# An Arginine-Lined Site on Cse2/CasB

An arginine stood out on one helix of the bacterial type I-E CRISPR-associated protein Cse2/CasB, with other arginines nearby and a strip of valine, isoleucine and leucine alongside. This surface was the target of a 65-residue helical minibinder. All structures and outcomes described here were computed, and none was checked by experiment.

Target sequence: MNIPLAPEENLASLIGRIAGTISSDGFSTGQRASLRRMSPGQPPPLSFYRFAFNYFPKHWEYAADDWLTITAGIALMSPNAHNIGVGLGKALGLEGYSEARLERLLLSKDDVRRILFLRAVRFLAAKSKPFNWLDGARFLLVRDAGKKEALNLRIARDFYQQERVG

Starting binder: SENMTEEEKETALDQKDVKDFFFAKTGLPLTEENFQKFVAKVGDQFSKADLEWFYRVFQDMVAAQ

Backbone model:
Amino acid sequence: MNIPLAPEENLASLIGRIAGTISSDGFSTGQRASLRRMSPGQPPPLSFYRFAFNYFPKHWEYAADDWLTITAGIALMSPNAHNIGVGLGKALGLEGYSEARLERLLLSKDDVRRILFLRAVRFLAAKSKPFNWLDGARFLLVRDAGKKEALNLRIARDFYQQERVG
Amino acid sequence: SENMTEEEKETALDQKDVKDFFFAKTGLPLTEENFQKFVAKVGDQFSKADLEWFYRVFQDMVAAQ
């Protein structure tokens, strides 16, 4: 379907549709591999633009590096990337992600934030641990400093509640 | 002792990430000269915390040589 995102489709529904599409049996193995190889700060391949035109919301271009990172991250974790029941902080805590690494991730901005976020995604992918990609998308896309700080605190709270594994 | 500590593993991953990012942005290998030119040119686009991360990773790479 090549129509733009309807005005009422919220981010959660859109992320679920993107994750479902990339994970589906009908999604080209070659296209999935192309998305997995994308790097923040590199010019995206044509396959990314084709995907963006078909699936991303209006004005996605204002945050193209973030959408590239979201798409790469979901592809890296496919076919089992998205779990609405497990937030990002909880997933990291359950799998034993380093507190020092989390702190650095939460303090990061822009290019470094995209790099460190994908690092965390690769960690979860290696553990076969899906998470709620709405959290991932918001982590990258939210621009408002107050809302970003609130999100960071929620991620840290959820992480800390799970860190007591050992 | 262990062949590689968790800290050493994290350091190696940091170095890889910074090298890949630097090459993506500049097309150049990550050397001291190229790094200093990069920071001088665009360093004000990064937060203090992010610059400290870049510097720490670079120092670790130099020390490992």
């Amino acid at each position: 379907m090549n129509i733009p995102l309807a005005p009422e489709e919220n981010l959660a529904s859109l992320i679920g549709r993107i994750a479902g599409t990339i994970s589906s049996d009908g999604f080209s193995t070659g296209q999935r591999a192309s998305l997995r190889r994308m790097s923040p700060g590199q010019p995206p391949p044509l396959s990314f633009y084709r995907f963006a035109f078909n699936y991303f919301p209006k004005h996605w271009e204002y945050a193209a590096d973030d959408w590239l990172t979201i798409t790469a991250g979901i592809a890296l974790m496919s076919p089992n990337a998205h779990n609405i029941g497990v937030g990002l902080g909880k997933a990291l805590g359950l799998e034993g992600y380093s507190e020092a690494r989390l702190e650095r991730l939460l303090l990061s901005k822009d290019d470094v934030r995209r790099i460190l976020f994908l690092r965390a995604v690769r960690f979860l992918a290696a553990k076969s641990k899906p998470f709620n990609w709405l959290d991932g998308a918001r982590f990258l896309l939210v621009r408002d400093a107050g809302k970003k700080e609130a999100l960071n605190l929620r991620i840290a709270r959820d992480f800390y509640q799970q860190e007591r594994v050992g | 002792s262990e062949n590689m500590t968790e800290e050493e593993k994290e350091t190696a991953l940091d170095q890889k990430d910074v090298k890949d990012f630097f090459f993506a942005k500049t097309g150049l290998p990550l050397t001291e000269e190229n790094f200093q030119k990069f920071v001088a040119k665009v360093g004000d686009q990064f937060s203090k915390a992010d610059l400290e991360w870049f510097y720490r990773v670079f120092q670790d790479m130099v020390a490992a040589q």

That arginine, the target's Arg119, formed salt bridges with Glu10, Asp14 and Asp17 on binder helix 1, and binder Leu13 lay against it. Farther along, binder Phe21 rested on the target's Asp111 and Ile115, while helix 3 reached the target's Arg104, Val112 and Leu116. Each mutant was built from the current lead, initially this starting design, and compared with it.

## Helix 1 and its neighbors

L13F+D17E+F21N had a much lower predicted affinity. In the lead, Leu13 and Asp17 had met the target's Arg119, and Phe21 had covered its Asp111 and Ile115. The mutant could not be placed reliably on the target. A small polar asparagine was probably a poor substitute for the aromatic ring, although the three effects could not be separated.

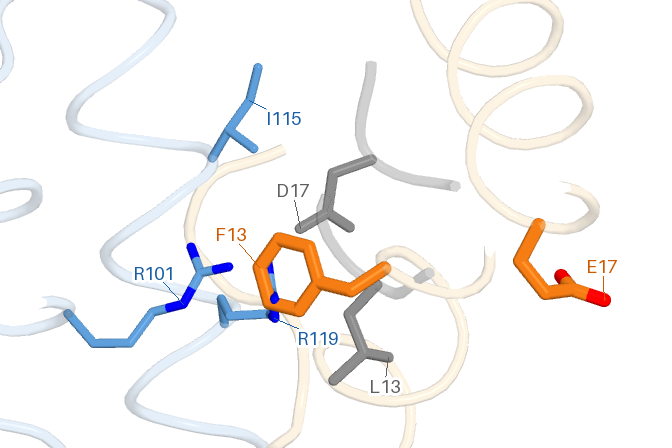
D17E and L13F overlaid on the earlier pose near Arg101, Ile115 and Arg119, with old side chains in gray, new ones in orange and target residues in blue. Each close-up shows one of several predicted models, with close polar atoms joined by dashes; some don't hold up in repeat predictions, and the text doesn't count them.

Q15L was a poorer predicted binder. Gln15, on helix 1, had made no lasting contact with the target, yet exchanging its amide for a hydrocarbon left the binding mode uncertain. The contacts offered no explanation.

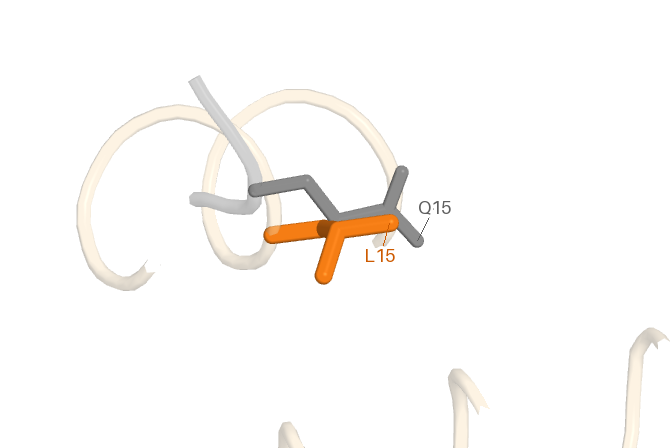
Q15L, with no target residue near enough to be shown.

D14S+F46Y+W53F was computed to be strongly unfavorable. Asp14 had paired with the target's Arg101 and Arg119, the loop residue Phe46 had grazed its Asp111 and Val112, and Trp53 on helix 3 had leaned on its Arg104, Val112 and Leu116. No convincing complex emerged, perhaps because a charge and some aromatic surface were removed together.

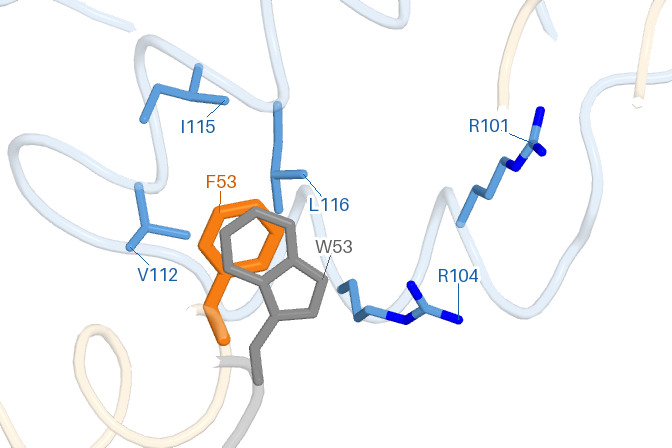
W53F beside the target's Arg101, Arg104, Val112, Ile115 and Leu116.

Predicted affinity was far lower for E10H+F21K+A49G, which had no well-defined orientation. Histidine lacked the negative charge with which Glu10 had engaged the target's Arg101 and Arg119, and lysine put a charge where Phe21 had met its Ile115. Ala49 had no steady target partner, but glycine there may have loosened helix 3.

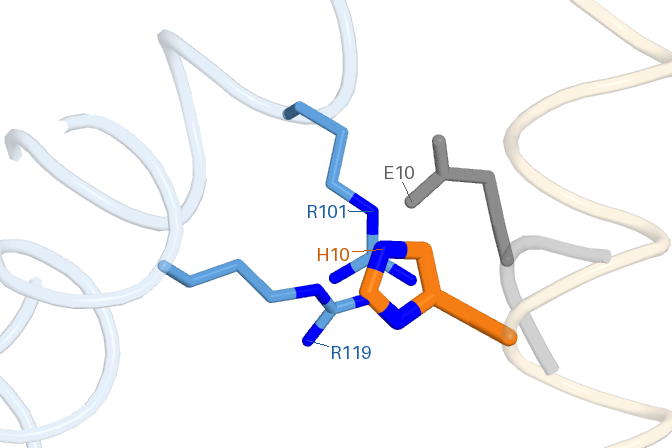
E10H superimposed on the earlier pose, with the target's Arg101 and Arg119.

## The region around the target's Val112 and Ile115

F21A alone gave a much poorer predicted binder, with no dependable pose. A methyl group could hardly cover the target's Asp111 and Ile115 as the ring had. This single replacement suggested that nonpolar bulk mattered at position 21, consistent with the mutants carrying asparagine or lysine there.

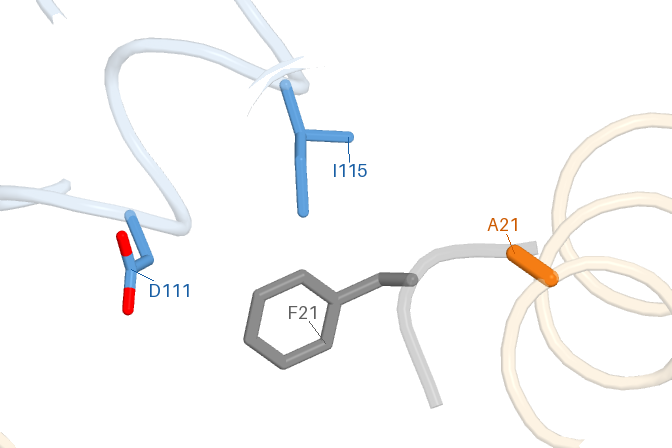
F21A laid over the earlier pose, next to the target's Asp111 and Ile115.

E10K+D17E+F23L was computed to be highly unfavorable, and its placement was unresolved. Glu10 had bridged the target's Arg101 and Arg119, so a lysine there would be expected to repel both. The mutant also lengthened Asp17, another partner of Arg119, and altered Phe23, which had no regular target contact, so the charge reversal was only one possible cause.

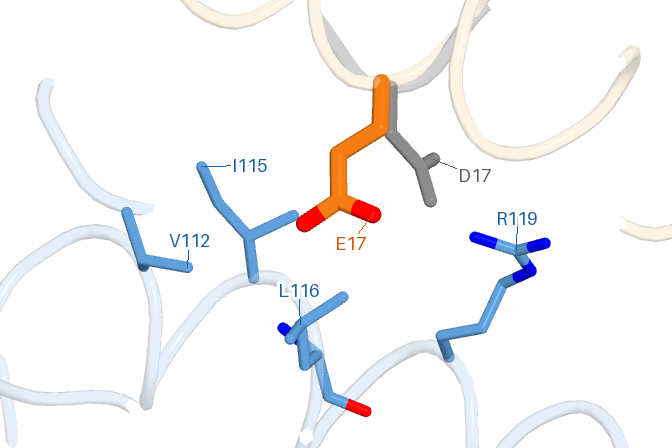
D17E overlaid on the earlier pose among the target's Val112, Ile115, Leu116 and Arg119.

With D50N, predicted affinity was much lower. Asp50 on helix 3 had hydrogen-bonded to the backbone of the target's Lys109 and touched its Val112. Asparagine is nearly the same size but neutral, and the mutant found no clear pose, suggesting that the carboxylate mattered in these basic surroundings.

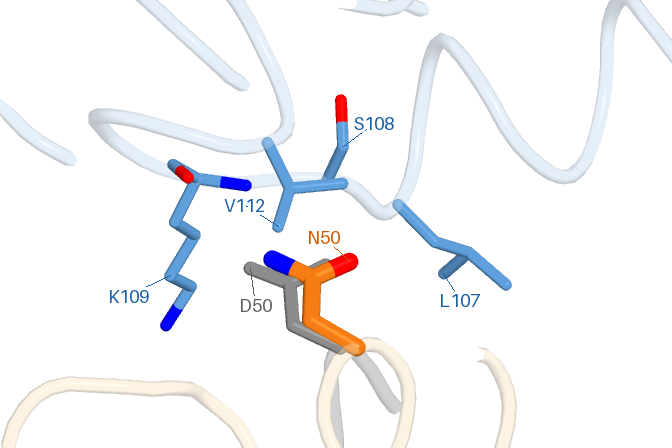
D50N on the earlier pose, with the target's Leu107, Ser108, Lys109 and Val112.

Next door, A49K was a poorer predicted binder and could not be positioned with confidence. Ala49 had no persistent contact to lose. Added positive charge near an arginine-rich surface may have been unwelcome, but no contact demonstrated this.

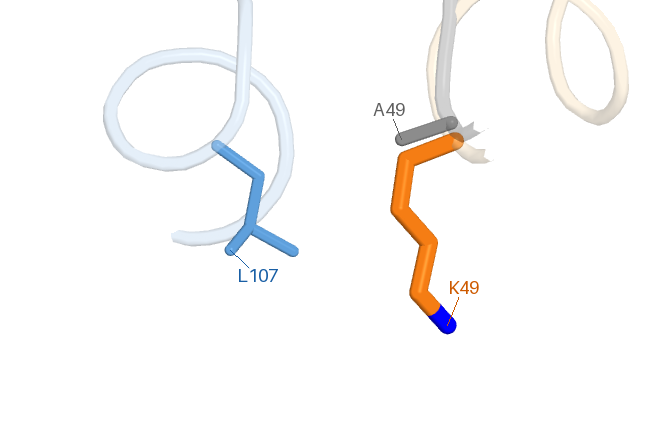
A49K near the target's Leu107.

## The flanks of the nonpolar strip

L13E+F23L+K25F was computed to be strongly unfavorable. Leu13 had lain against the target's Arg119 and Lys25 had paired with its Asp111, while Phe23 stood outside the interface. The mutant had no reliable binding mode. It had given up both a nonpolar side chain and a charge partner, and the extra acid near Arg119 apparently did not compensate.

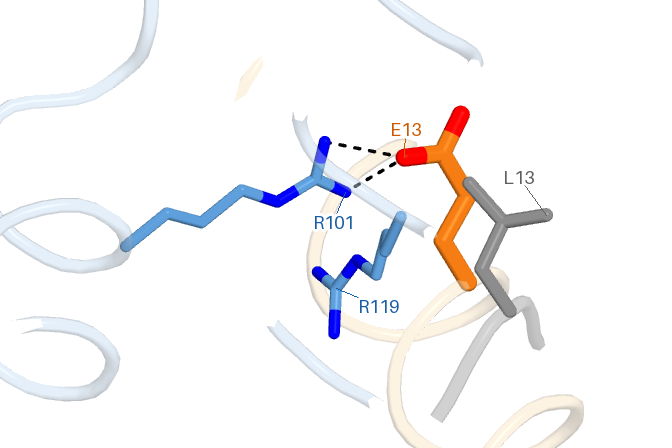
L13E with the target's Arg101 and Arg119.

A24S+A49M+F54Y likewise had a far lower predicted affinity and an uncertain pose. Ala24 had touched Gln42 in a target loop, Phe54 had rested on the target's Val112, and Ala49 had lacked a stable partner. Hydroxyl groups at two nonpolar contacts may have been costly to bury, though neither was tried separately.

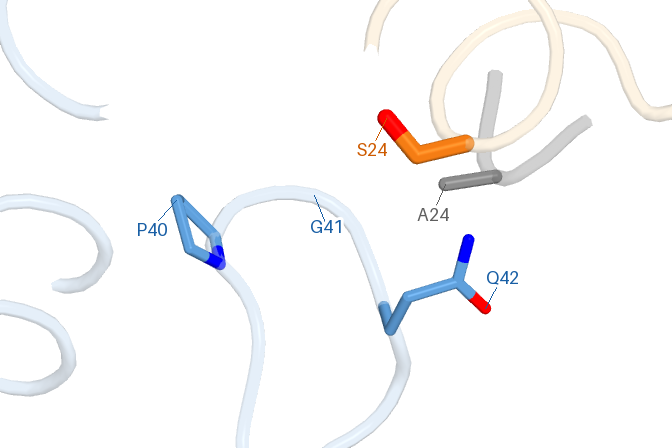
A24S beside the target's Pro40, Gly41 and Gln42.

D14E+K25R+F46Y was a poorer predicted binder, again without a trustworthy complex. The replacements preserved the charges with which Asp14 had met the target's Arg101 and Arg119 and Lys25 its Asp111, and kept a ring at the marginal position 46. Side-chain length and shape may therefore have counted as well as charge.

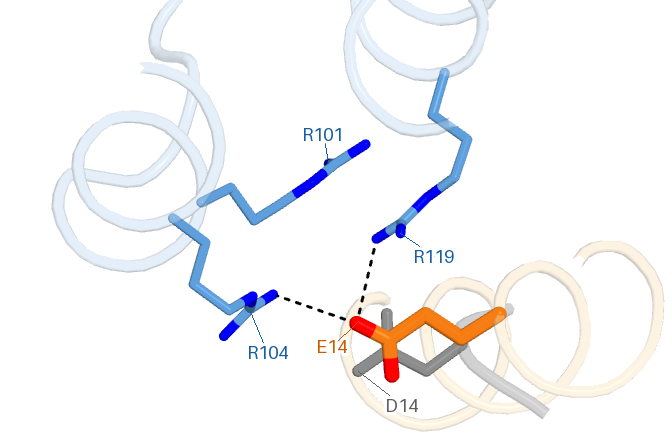
D14E among the target's Arg101, Arg104 and Arg119.

Predicted affinity was much lower for E10F+D14H+K25L. The original residues had all formed salt bridges, the two acids with the target's Arg101 and Arg119 and the lysine with its Asp111. Losing these charges together plausibly explained why no definite pose remained.

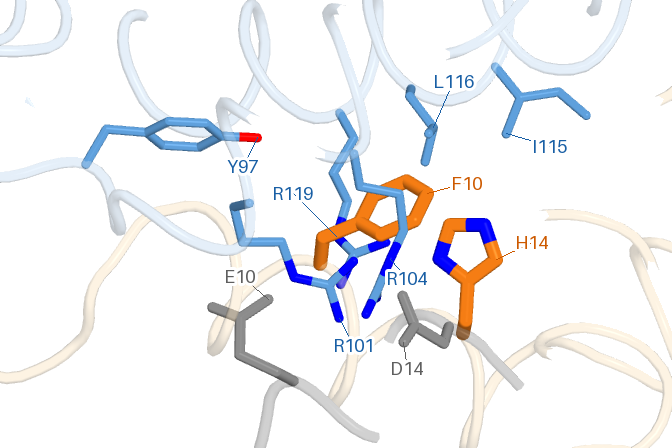
E10F and D14H overlaid on the earlier pose, with the target's Tyr97, Arg101, Arg104, Ile115, Leu116 and Arg119.

W53M was computed to be unfavorable, and its orientation was unclear. The broad ring of Trp53 had spanned the target's Arg104, Val112 and Leu116. A slender, flexible methionine probably filled that space less well, despite also being nonpolar.

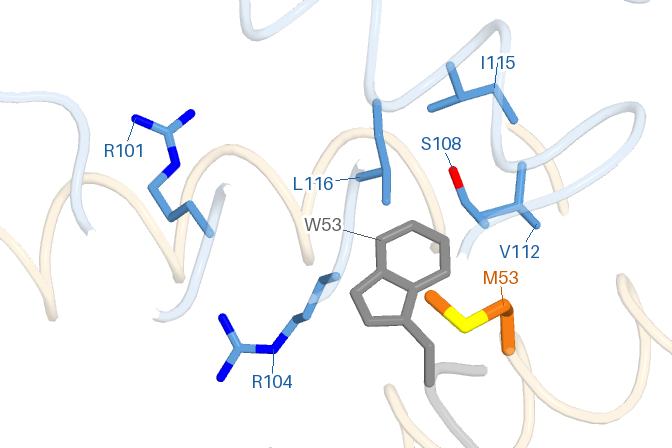
W53M near the target's Arg101, Arg104, Ser108, Val112, Ile115 and Leu116.

## The face opposite the target's Arg119

D17A had a much higher predicted affinity and became the current lead. Asp17 had touched the target's Ile115 and Arg119 and formed a salt bridge with the latter; alanine simply nestled against Arg119. Elsewhere, binder Glu6 gained a salt bridge to the target's Lys127, Glu10 reached its Phe123, and Leu13 reached its Arg122. On helix 3, Asp50 lost its hydrogen bond, and Trp53 and Phe54 left the target's Val112.

A carboxylate beside isoleucine may have cost more in lost hydration than its salt bridge returned, particularly with other acids close to Arg119. Alanine also favors helix formation more than aspartate does.

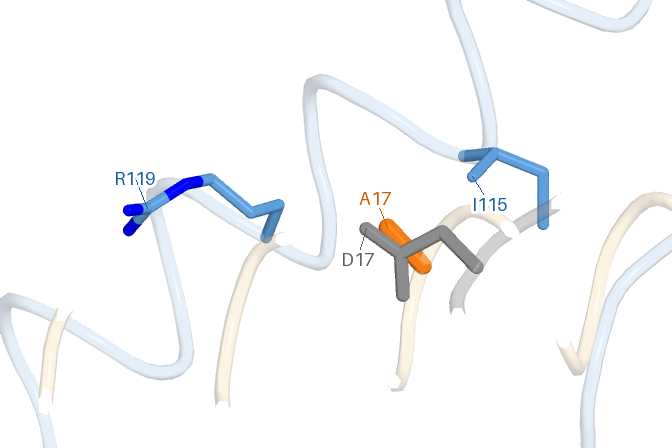
D17A with the target's Ile115 and Arg119.

Built on this lead, T11M+F21A+A24K was a far poorer predicted binder with no credible pose. Thr11 had made no steady contact, Ala24 had touched the target's Gly41, and Phe21 had covered its Asp111, Val112 and Ile115. Removal of the ring was the likeliest cause, given the earlier result for F21A alone.

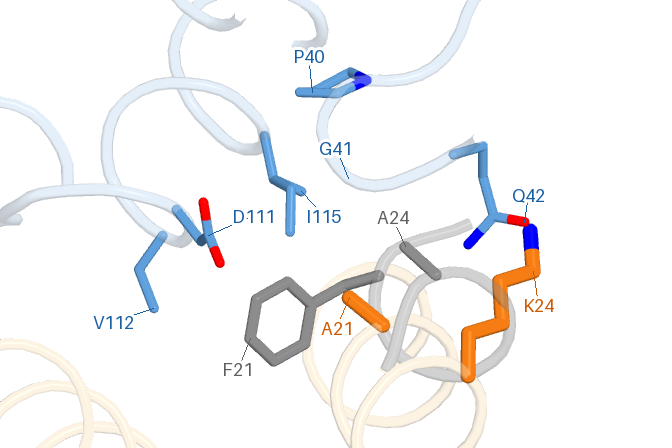
F21A and A24K near the target's Pro40, Gly41, Gln42, Asp111, Val112 and Ile115.

Q15L+A24K+K37A was computed to be strongly unfavorable. Neither position 15 nor position 37, on helix 2, held a target contact before or after, while Lys24 lay against the target's Gln42 where alanine had met Gly41. The binder shifted, bringing Asp14 onto the target's Leu116, Val18 onto its Val112, and Ser47 into a hydrogen bond with its Asp110. Binder Glu6, Glu10 and Leu13 parted from Lys127, Phe123 and Arg119, respectively. These exchanges did not by themselves explain the result.

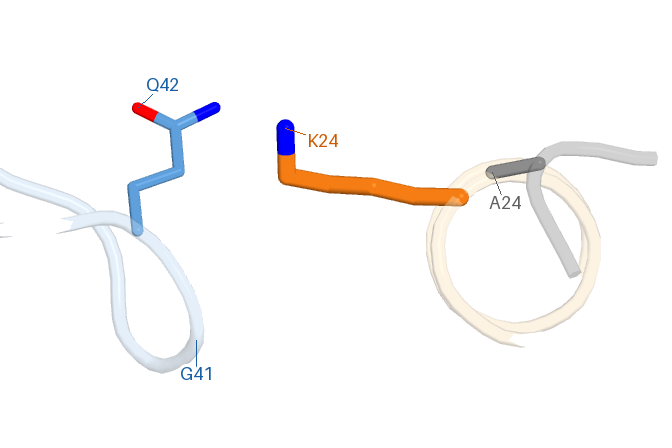
A24K with the target's Gly41 and Gln42, the old binder superimposed on the new pose.

For L13Q, predicted affinity was far lower and the pose indeterminate. In the current lead, Leu13 had fitted against the target's Arg119, Arg122 and Phe123. Arginine stems and an aromatic ring offer a largely nonpolar surface, which probably suited leucine better than a polar amide.

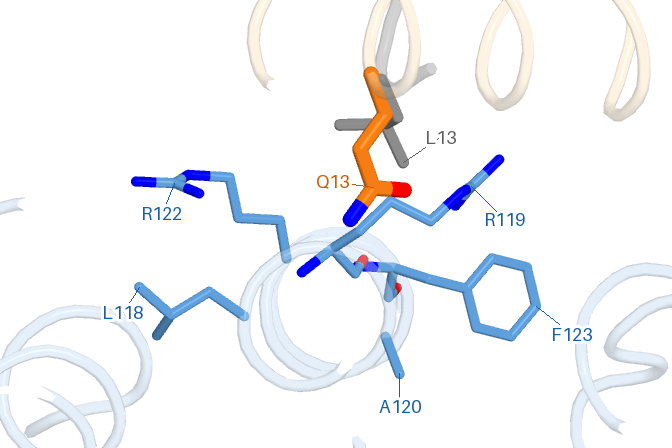
L13Q laid over the earlier pose, with the target's Leu118, Arg119, Ala120, Arg122 and Phe123.

## The two ends of helix 1

Q15L+K19L+A24K was a much better predicted binder and became the current lead, retaining D17A. Positions 15 and 19 had no sustained target contact in either design, and position 24 moved from the target's Gly41 to Gln42. The binder shifted so that Glu7 hydrogen-bonded to the target's Ser98 and Asp14 lay against its Leu116. Binder Glu6, Glu10 and Leu13 again parted from Lys127, Phe123 and Arg119.

The mutant shared two replacements and several contact changes with Q15L+A24K+K37A, yet had the opposite outcome. Introducing Leu19, keeping Lys37, or both may have made the difference, perhaps through the binder's own folding, but neither was isolated.

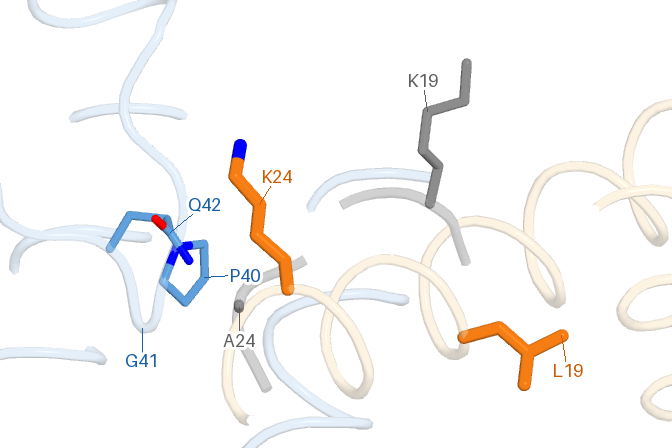
A24K and K19L, with the target's Pro40, Gly41 and Gln42.

E7H+V42I+D50W was computed to be highly unfavorable. His7 still touched the target's Ser98 but lacked the glutamate's hydrogen bond. On helix 2, Ile42 only brushed the target's Val112, against which valine had packed. Trp50 stayed in contact with the target's Arg104 without the aspartate's salt bridge. Binder Phe46 gained contact with Arg104, apparently too little to offset these losses.

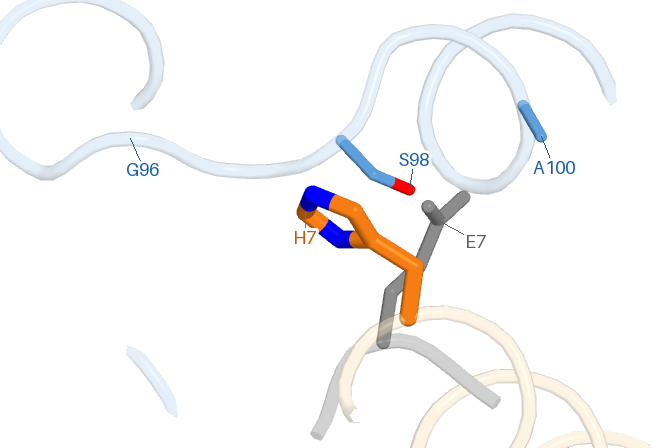
E7H near the target's Gly96, Ser98 and Ala100.

## The interface as a whole

The best design was Q15L+D17A+K19L+A24K, with a confidently modelled interface and a predicted affinity far above that of the starting binder.

Final binder: SENMTEEEKETALDLKAVLDFFFKKTGLPLTEENFQKFVAKVGDQFSKADLEWFYRVFQDMVAAQ

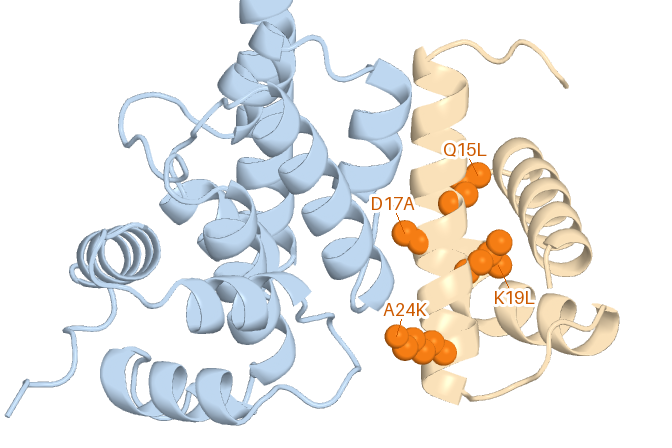
The final complex, with the target in pale blue, the binder in pale orange and side chains that differ from the start as orange spheres.

The predictions favored acids at binder positions 10 and 14, facing the target's Arg101 and Arg119, and at position 50, facing its Arg104. Lys25 complemented the target's Asp111. Between these charges, Phe21 covered the target's Pro40, Gly41, Asp111 and Ile115, while Val18, Val42 and Phe46 gathered around its Val112. At the edges, binder Glu7 and Gln45 hydrogen-bonded to the target's Ser98 and Lys109 backbone, and Lys24 rested on its Gln42. Position 17 did better with a small nonpolar alanine than with aspartate, even beside an arginine.

The predictions argued against shrinking Phe21 or making it polar, neutralizing Asp50, and, on evidence from combined replacements, removing or reversing the charges at positions 10, 14 and 25. They also favored keeping Leu13 and Trp53 in earlier leads, although neither was among the final contacts. Overall, they favored a nonpolar center with an aromatic ring at position 21, bordered by charges matched to the target's own.